Substitutions in a nanobody directed at NADH dehydrogenase assembly factor 3

A protein surface that mixes aliphatic side chains with amides and carboxylates poses a chemical problem: a binder must cover the nonpolar groups without leaving the polar ones buried and unpaired. The surface in this case belonged to NADH dehydrogenase [ubiquinone] 1 alpha subcomplex assembly factor 3, and the binder was a nanobody (VHH). All interfaces were generated by modelling, and the effects on binding were predicted from those models rather than measured.

Target sequence: MQKEQHSEAVIYSYSPQGFNIDGNRVIGPCAVIPPAILQWNVGSFTDITIESLALFYMLEPRIEMLVLGTGGRVERIDAEAIAFLRKKGIAVEVQDTANACATFNFLSSERRIVAAGLIPPPISTALE

Starting nanobody: EVQLVESGGGVVQPGGSLRLSCAASGFTISSDAMAWYRQAAGIERELIASILLGGWKLYVDSVKGRFTISRDNSENTMYLQMNSLRAEDTGLYYCARFKLFRLRPDYWGQGTLVTVSS

In silico complex, binder last:
Amino acid sequence: MQKEQHSEAVIYSYSPQGFNIDGNRVIGPCAVIPPAILQWNVGSFTDITIESLALFYMLEPRIEMLVLGTGGRVERIDAEAIAFLRKKGIAVEVQDTANACATFNFLSSERRIVAAGLIPPPISTALE
Amino acid sequence: EVQLVESGGGVVQPGGSLRLSCAASGFTISSDAMAWYRQAAGIERELIASILLGGWKLYVDSVKGRFTISRDNSENTMYLQMNSLRAEDTGLYYCARFKLFRLRPDYWGQGTLVTVSS
């Protein structure tokens, strides 16, 4: 029945090299689709397109929200890509990666159906 | 040794249904992401559905709503339920295993043929 839940995941820390998610050391940009953690072929915010987001909108059940971490600061994402996701019924939150991790942890702890696409931040915003 | 063996292919009329099975050995199917690929004549193999850890399922638009991927961990078997079959669904269907943190299969089955024809 139910809900397999897509279970909670917790992002414990981030650095320029990647993330610590549920005790797993993840190198580079990643897609967090709890409990799954996948390599995300997105090196910078300019690589975020309808195509690179396919992983998130092809999922069933549909995620309620996608949190995007664009690196050391919030960056503008292709408006067409954002509109496409919203038309599919997916709320999109675009933040710098530090804030994206906090937002994701909060939403996941509230049992929301949330995924994240995260680009590692530069050294000045990293936390271990 | 990892092996993936598909079964359940056959000839079916348009609008019909078929259920494919992928029996896995050499690993626990729940530990990795699994997928179904399809290859029509003269075309490269294409991903059509995947099942990830946590029960997430991923479908390409052309099969969404018609095909259902699932797995039975007690039988170590993945399934693809195919409903409302169309002529363009004809092809060789492969199951595949992905390692975590990778987007490419590391093992493939031999394939099972599905023919949708009147």

Residues were numbered sequentially along each chain, not by an antibody convention. Each mutant was made from, and compared with, the working design, meaning the best variant up to that point.

(1) W56E, in the binder's second complementarity-determining region (CDR2), was predicted to be deleterious. It exchanged a large aromatic ring for a short, charged side chain. Neither the starting nanobody nor the mutant could be placed reliably on the target, so no particular contact explained the loss.

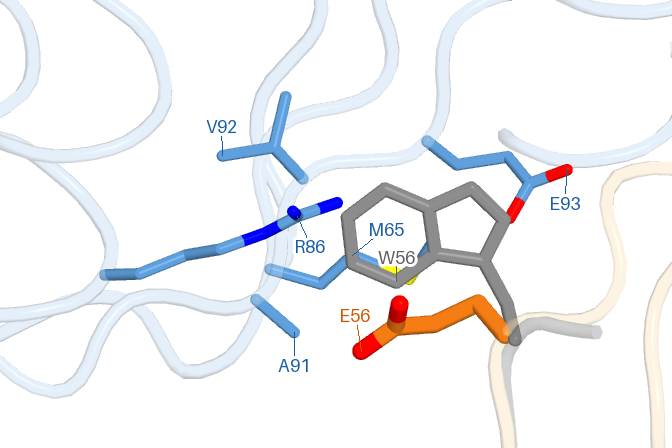
W56E near target Met65, Arg86 and Glu93, with the old side chain superimposed in gray, the new one in orange and target residues in blue. In every panel, a dashed line is a polar contact in that particular model; only those that persist from model to model count as bonds in the text.

(2) The predicted effect of G55S, also in CDR2, was negative. Serine permits fewer backbone conformations than glycine and may have strained the loop, although the docking was too uncertain to support this inference.

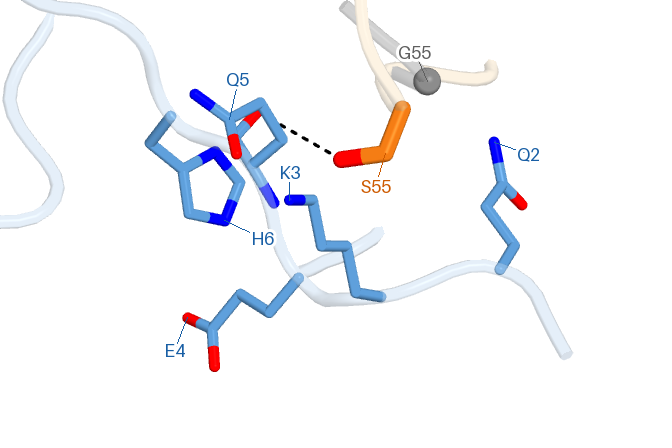
G55S with target residues Gln2 to His6.

(3) The paired CDR2 substitutions L53M and W56R were predicted to be deleterious. A branched side chain became a flexible thioether, and an aromatic one became cationic. No dependable interface emerged, and the two effects could not be separated.

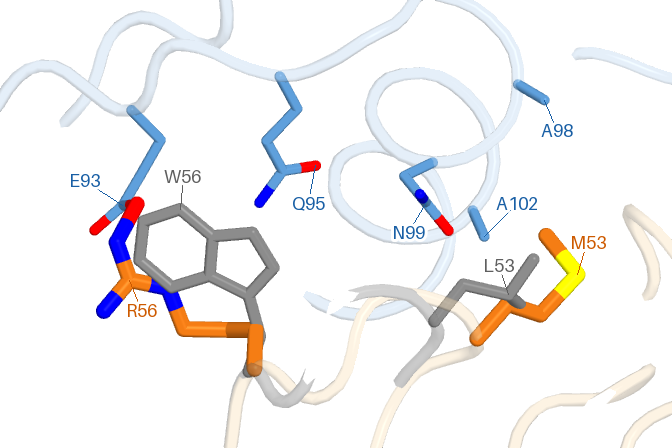
L53M and W56R with target Glu93, Gln95 and Asn99.

(4) L103I, in CDR3, was predicted to be neutral and was not retained. Moving the branch point preserved size and hydrophobicity, but with the binding mode unresolved, this said little about the position's role.

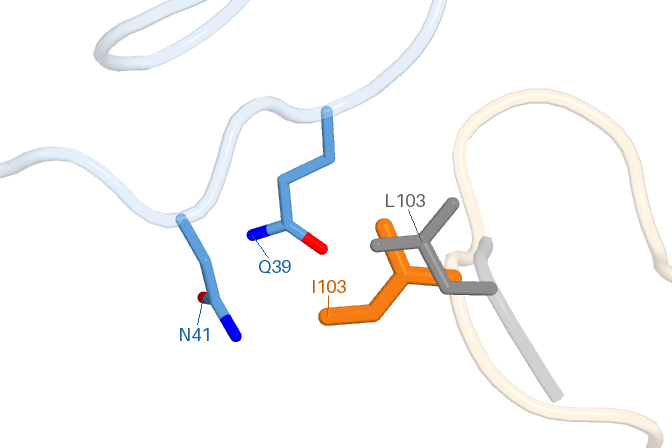
L103I with target Gln39 and Asn41.

(5) For W56Y in CDR2, the predicted effect was negative. Tyrosine kept an aromatic ring and a hydrogen-bond donor, which suggested that the size or geometry of tryptophan's indole mattered. Contacts again could not be assigned.

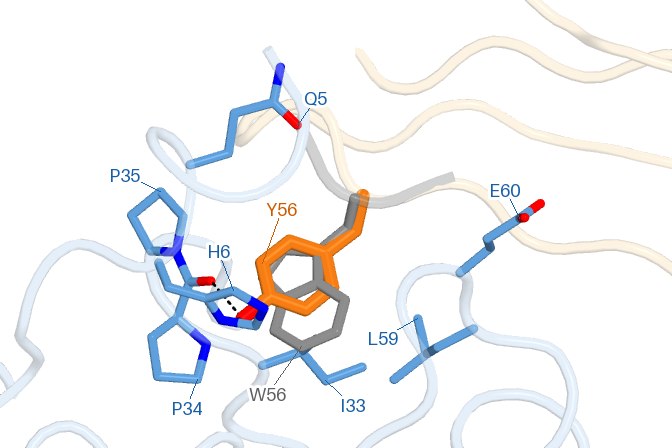
W56Y with target Ile33, Pro34, Leu59 and Glu60.

(6) W56S was predicted to be deleterious. Serine removed nearly all the nonpolar surface of this CDR2 side chain, a plausible cost that the uncertain models could not tie to any target residue.

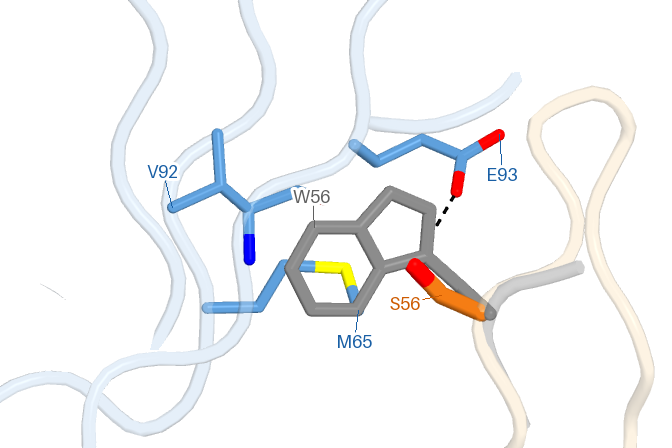
W56S with target Met65, Val92 and Glu93.

(7) L53I, in CDR2, had a neutral predicted effect. The two isomers offered similar nonpolar bulk and neither gave a well-defined complex, so Leu53 stayed in the working design.

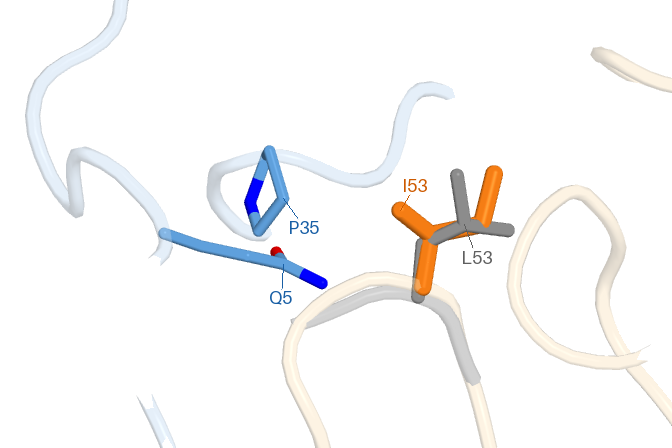
L53I with target Gln5 and Pro35.

(8) Combining L53Y with W56Y had a negative predicted effect. W56Y had already been unfavorable alone, and a second tyrosine in CDR2 did not rescue it. The placement remained unreliable, and the separate effect of L53Y was unknown.

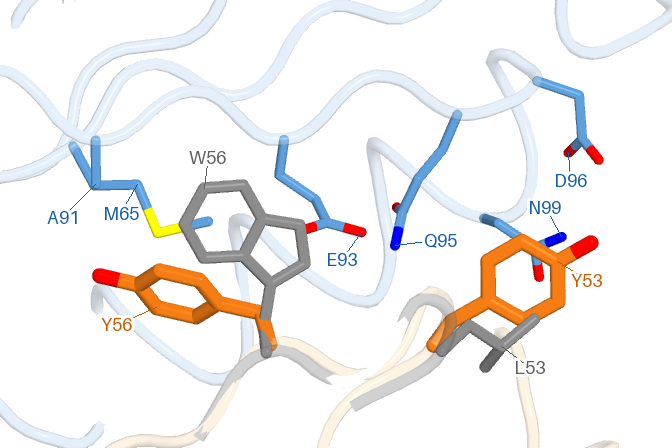
L53Y and W56Y with target Met65, Glu93, Gln95 and Asn99.

(9) W56L was predicted to be deleterious. Leucine is nonpolar, but it is smaller than tryptophan and its side chain cannot donate a hydrogen bond. Hydrophobicity alone therefore seemed insufficient, though there were no trustworthy contacts to inspect.

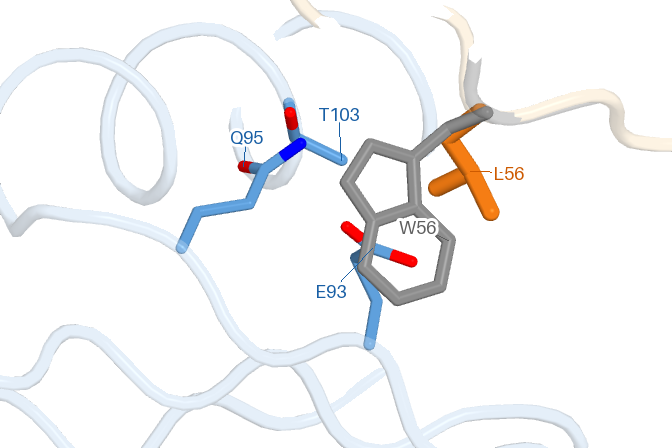
W56L with target Glu93, Gln95 and Thr103.

(10) Further along CDR2, L58W had a negative predicted effect. The indole may have been too bulky for this position, but the models were too uncertain to show a clash. The starting nanobody remained the working design.

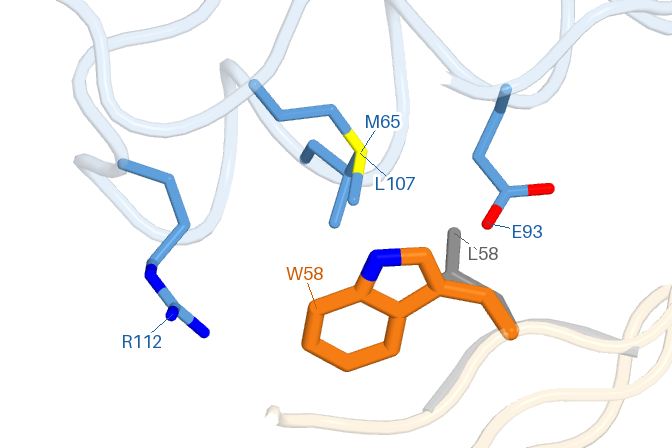
L58W with target Met65, Glu93, Leu107 and Arg112.

(11) D32Y, in CDR1, was predicted to be strongly beneficial. The nanobody now adopted a well-defined position on the target, yet its Tyr32 made no consistent contact there, so direct interactions did not explain the gain. Replacing a carboxylate with a neutral aromatic ring may have helped to organize the neighboring binding loops. This mutant became the working design.

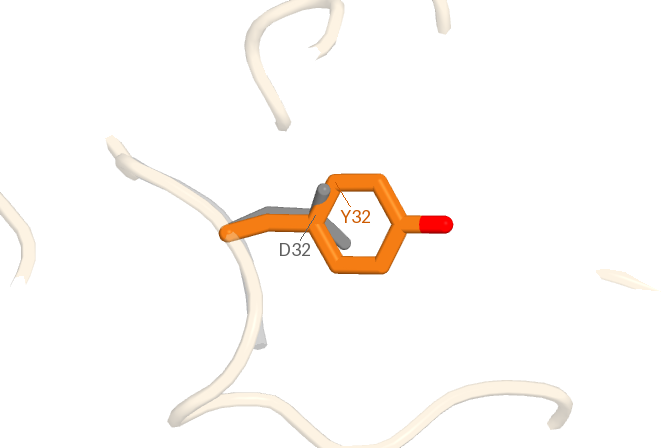
D32Y, with no target residue near enough to be drawn.

(12) Together, the CDR3 substitutions F101R and R102Q were predicted to be beneficial. Binder Phe101 had rested against target Asn24 and Ile37, with a backbone-to-backbone hydrogen bond to target Gln39. Arg101 preserved these interactions and added a hydrogen bond to Asn24, consistent with a side chain that combines an aliphatic stem with a polar tip. Binder Gln102 still lay against Gln39 but lacked the hydrogen bond that Arg102 had made to it. Neither substitution could be credited alone, and both were carried forward.

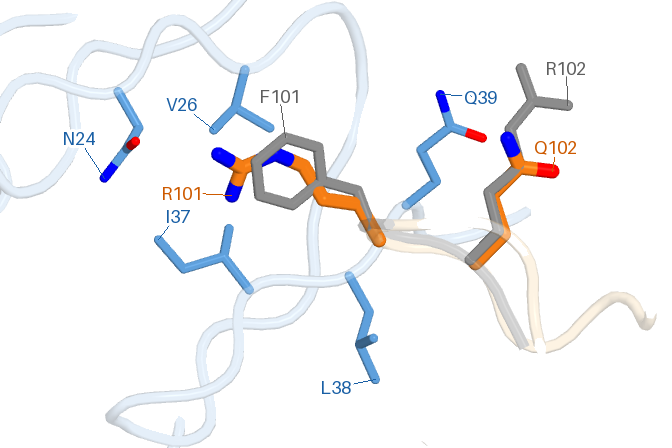
F101R and R102Q with target Asn24, Ile37, Leu38 and Gln39.

(13) The predicted effect of L52G, in CDR2, was strongly negative. Binder Leu52 had only grazed target Ala36, Leu38 and Leu59. Gly52 kept no persistent contact, however, and the nanobody docked differently. The leucine may have filled space beside this nonpolar patch or supported the shape of CDR2, contributing more than its light contacts implied. Leu52 was kept.

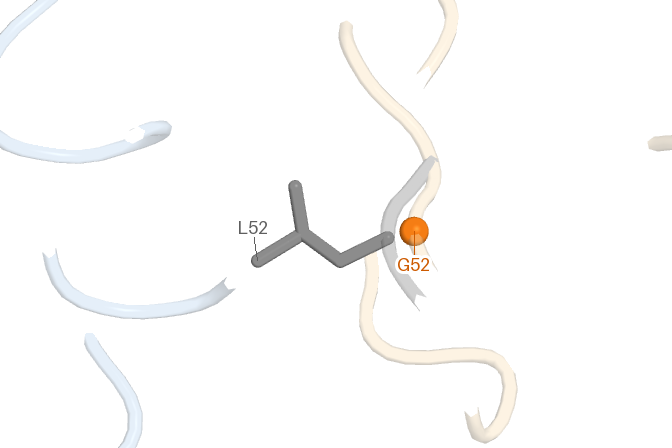
L52G, with no target residue within drawing range.

(14) L53Q, in CDR2, was predicted to be strongly beneficial. Both leucine and glutamine sat against target Ala36, and in the mutant, binder Leu52 also settled onto that alanine. Gln53 formed no new hydrogen bond to the target. Its amide may have suited a partly solvated position while allowing Leu52 a closer fit, although so small a change in contacts only partly explained the gain. The substitution entered the working design.

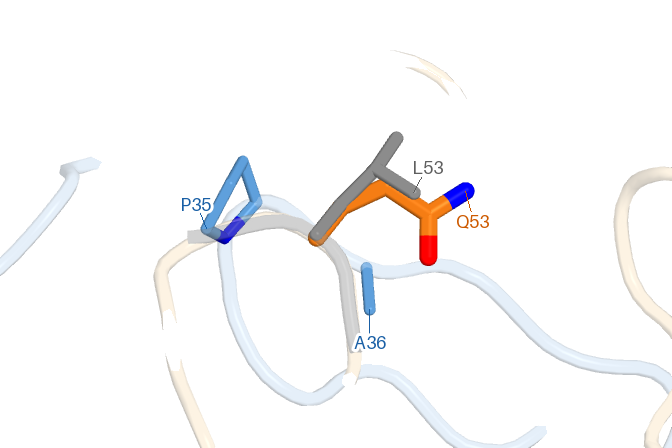
L53Q with target Pro35 and Ala36.

(15) The CDR3 reversion R101F was predicted to be neutral. Phenylalanine gave up the hydrogen bond to target Asn24 and lay against that residue instead, while the contact with target Ile37 and the backbone bond to Gln39 persisted. Elsewhere, binder Leu58 lost its contact with target Leu55. The arginine's hydrogen bond thus appeared dispensable. This hinted that R102Q had contributed to the gain in mutant 12, although the background had since changed. Arg101 was retained.

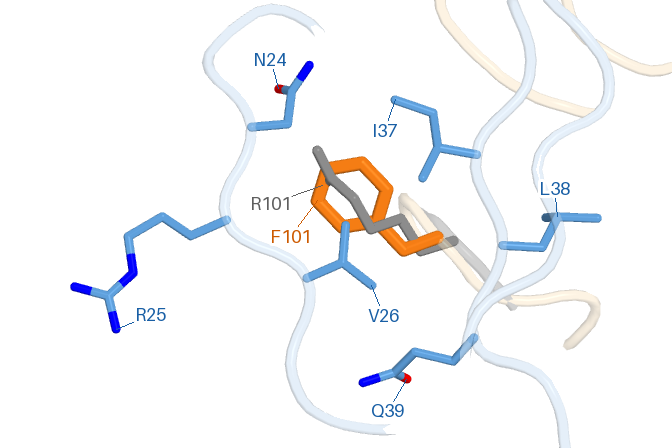
R101F with target Asn24, Val26, Ile37 and Gln39.

(16) For Q102T, in CDR3, essentially no change was predicted. Binder Gln102 had packed against target Gln39, whereas the shorter threonine only brushed Leu38 and Gln39. Binder Arg101 gained packing against target Asn24, which may have compensated. The working design kept Gln102.

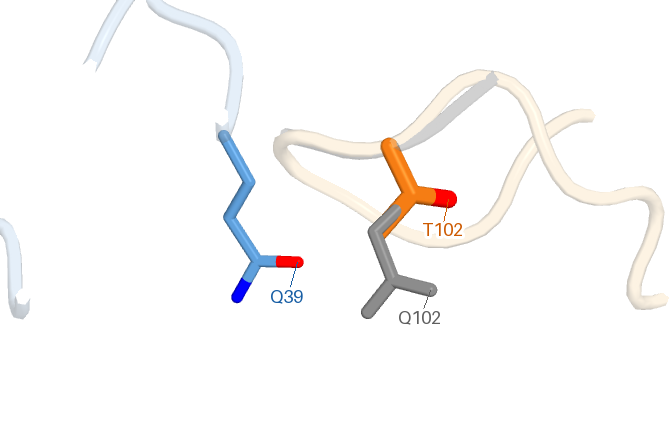
Q102T with target Gln39.

(17) W56F, in CDR2, was predicted to be strongly deleterious. Binder Trp56 had been lodged among target Ile33, Leu59, Pro61, Ile63 and Ile113, hydrogen bonding to the backbone of Ile33 and Pro34. In the mutant, the binding mode changed and Phe56 lay against target Gln95 and Asn99. The pocket probably required both a broad nonpolar ring and a suitably placed donor. Tryptophan alone among the residues tried here offered that combination, consistent with the earlier losses at this position. Trp56 was kept.

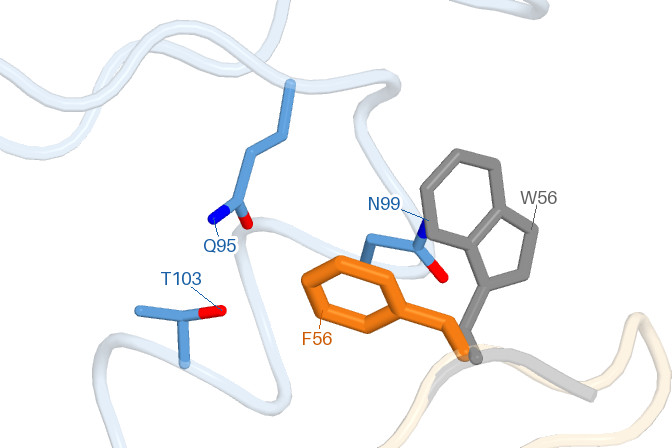
W56F with target Gln95, Asn99 and Thr103.

The best design overall was mutant 14, which carried D32Y, L53Q, F101R and R102Q. Its predicted binding ranked far above that of the starting nanobody, and its interface was modelled with confidence.

Final nanobody: EVQLVESGGGVVQPGGSLRLSCAASGFTISSYAMAWYRQAAGIERELIASILQGGWKLYVDSVKGRFTISRDNSENTMYLQMNSLRAEDTGLYYCARFKLRQLRPDYWGQGTLVTVSS

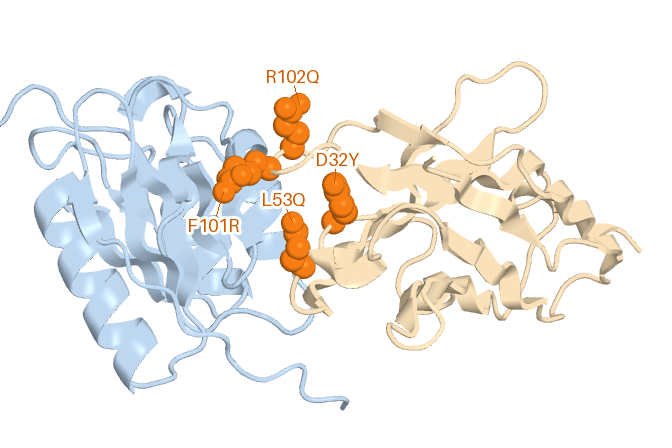
The final complex, with the target in pale blue, the binder in pale orange and the side chains that differ from the start as orange spheres.

For this target, the predictions favored an interface built on CDR2, with Trp56 filling an aliphatic pocket and bonding to its backbone. Two binder leucines covered nearby nonpolar surface: Leu52 on target Ala36, and Leu58 on target Leu55, Met58 and Leu59. Target Glu60 was met by a backbone hydrogen bond from binder Lys57, packing from Tyr59 and a salt bridge from framework Lys64, although these binder positions were never varied. Glutamine was preferred to leucine at binder position 53, and tyrosine to aspartate at position 32, apparently for indirect reasons in the latter case.

CDR3 engaged the target strand from Ile37 to Gln39, with binder Leu103 resting on target Leu38. Its side-chain requirements appeared looser: position 101 kept its backbone hydrogen bond with either arginine or phenylalanine, and position 102 accepted glutamine or threonine, both polar and uncharged. The predictions argued against replacing the binder's Trp56 or reducing Leu52 to glycine and, on less certain structural grounds, against serine at position 55 or tryptophan at position 58.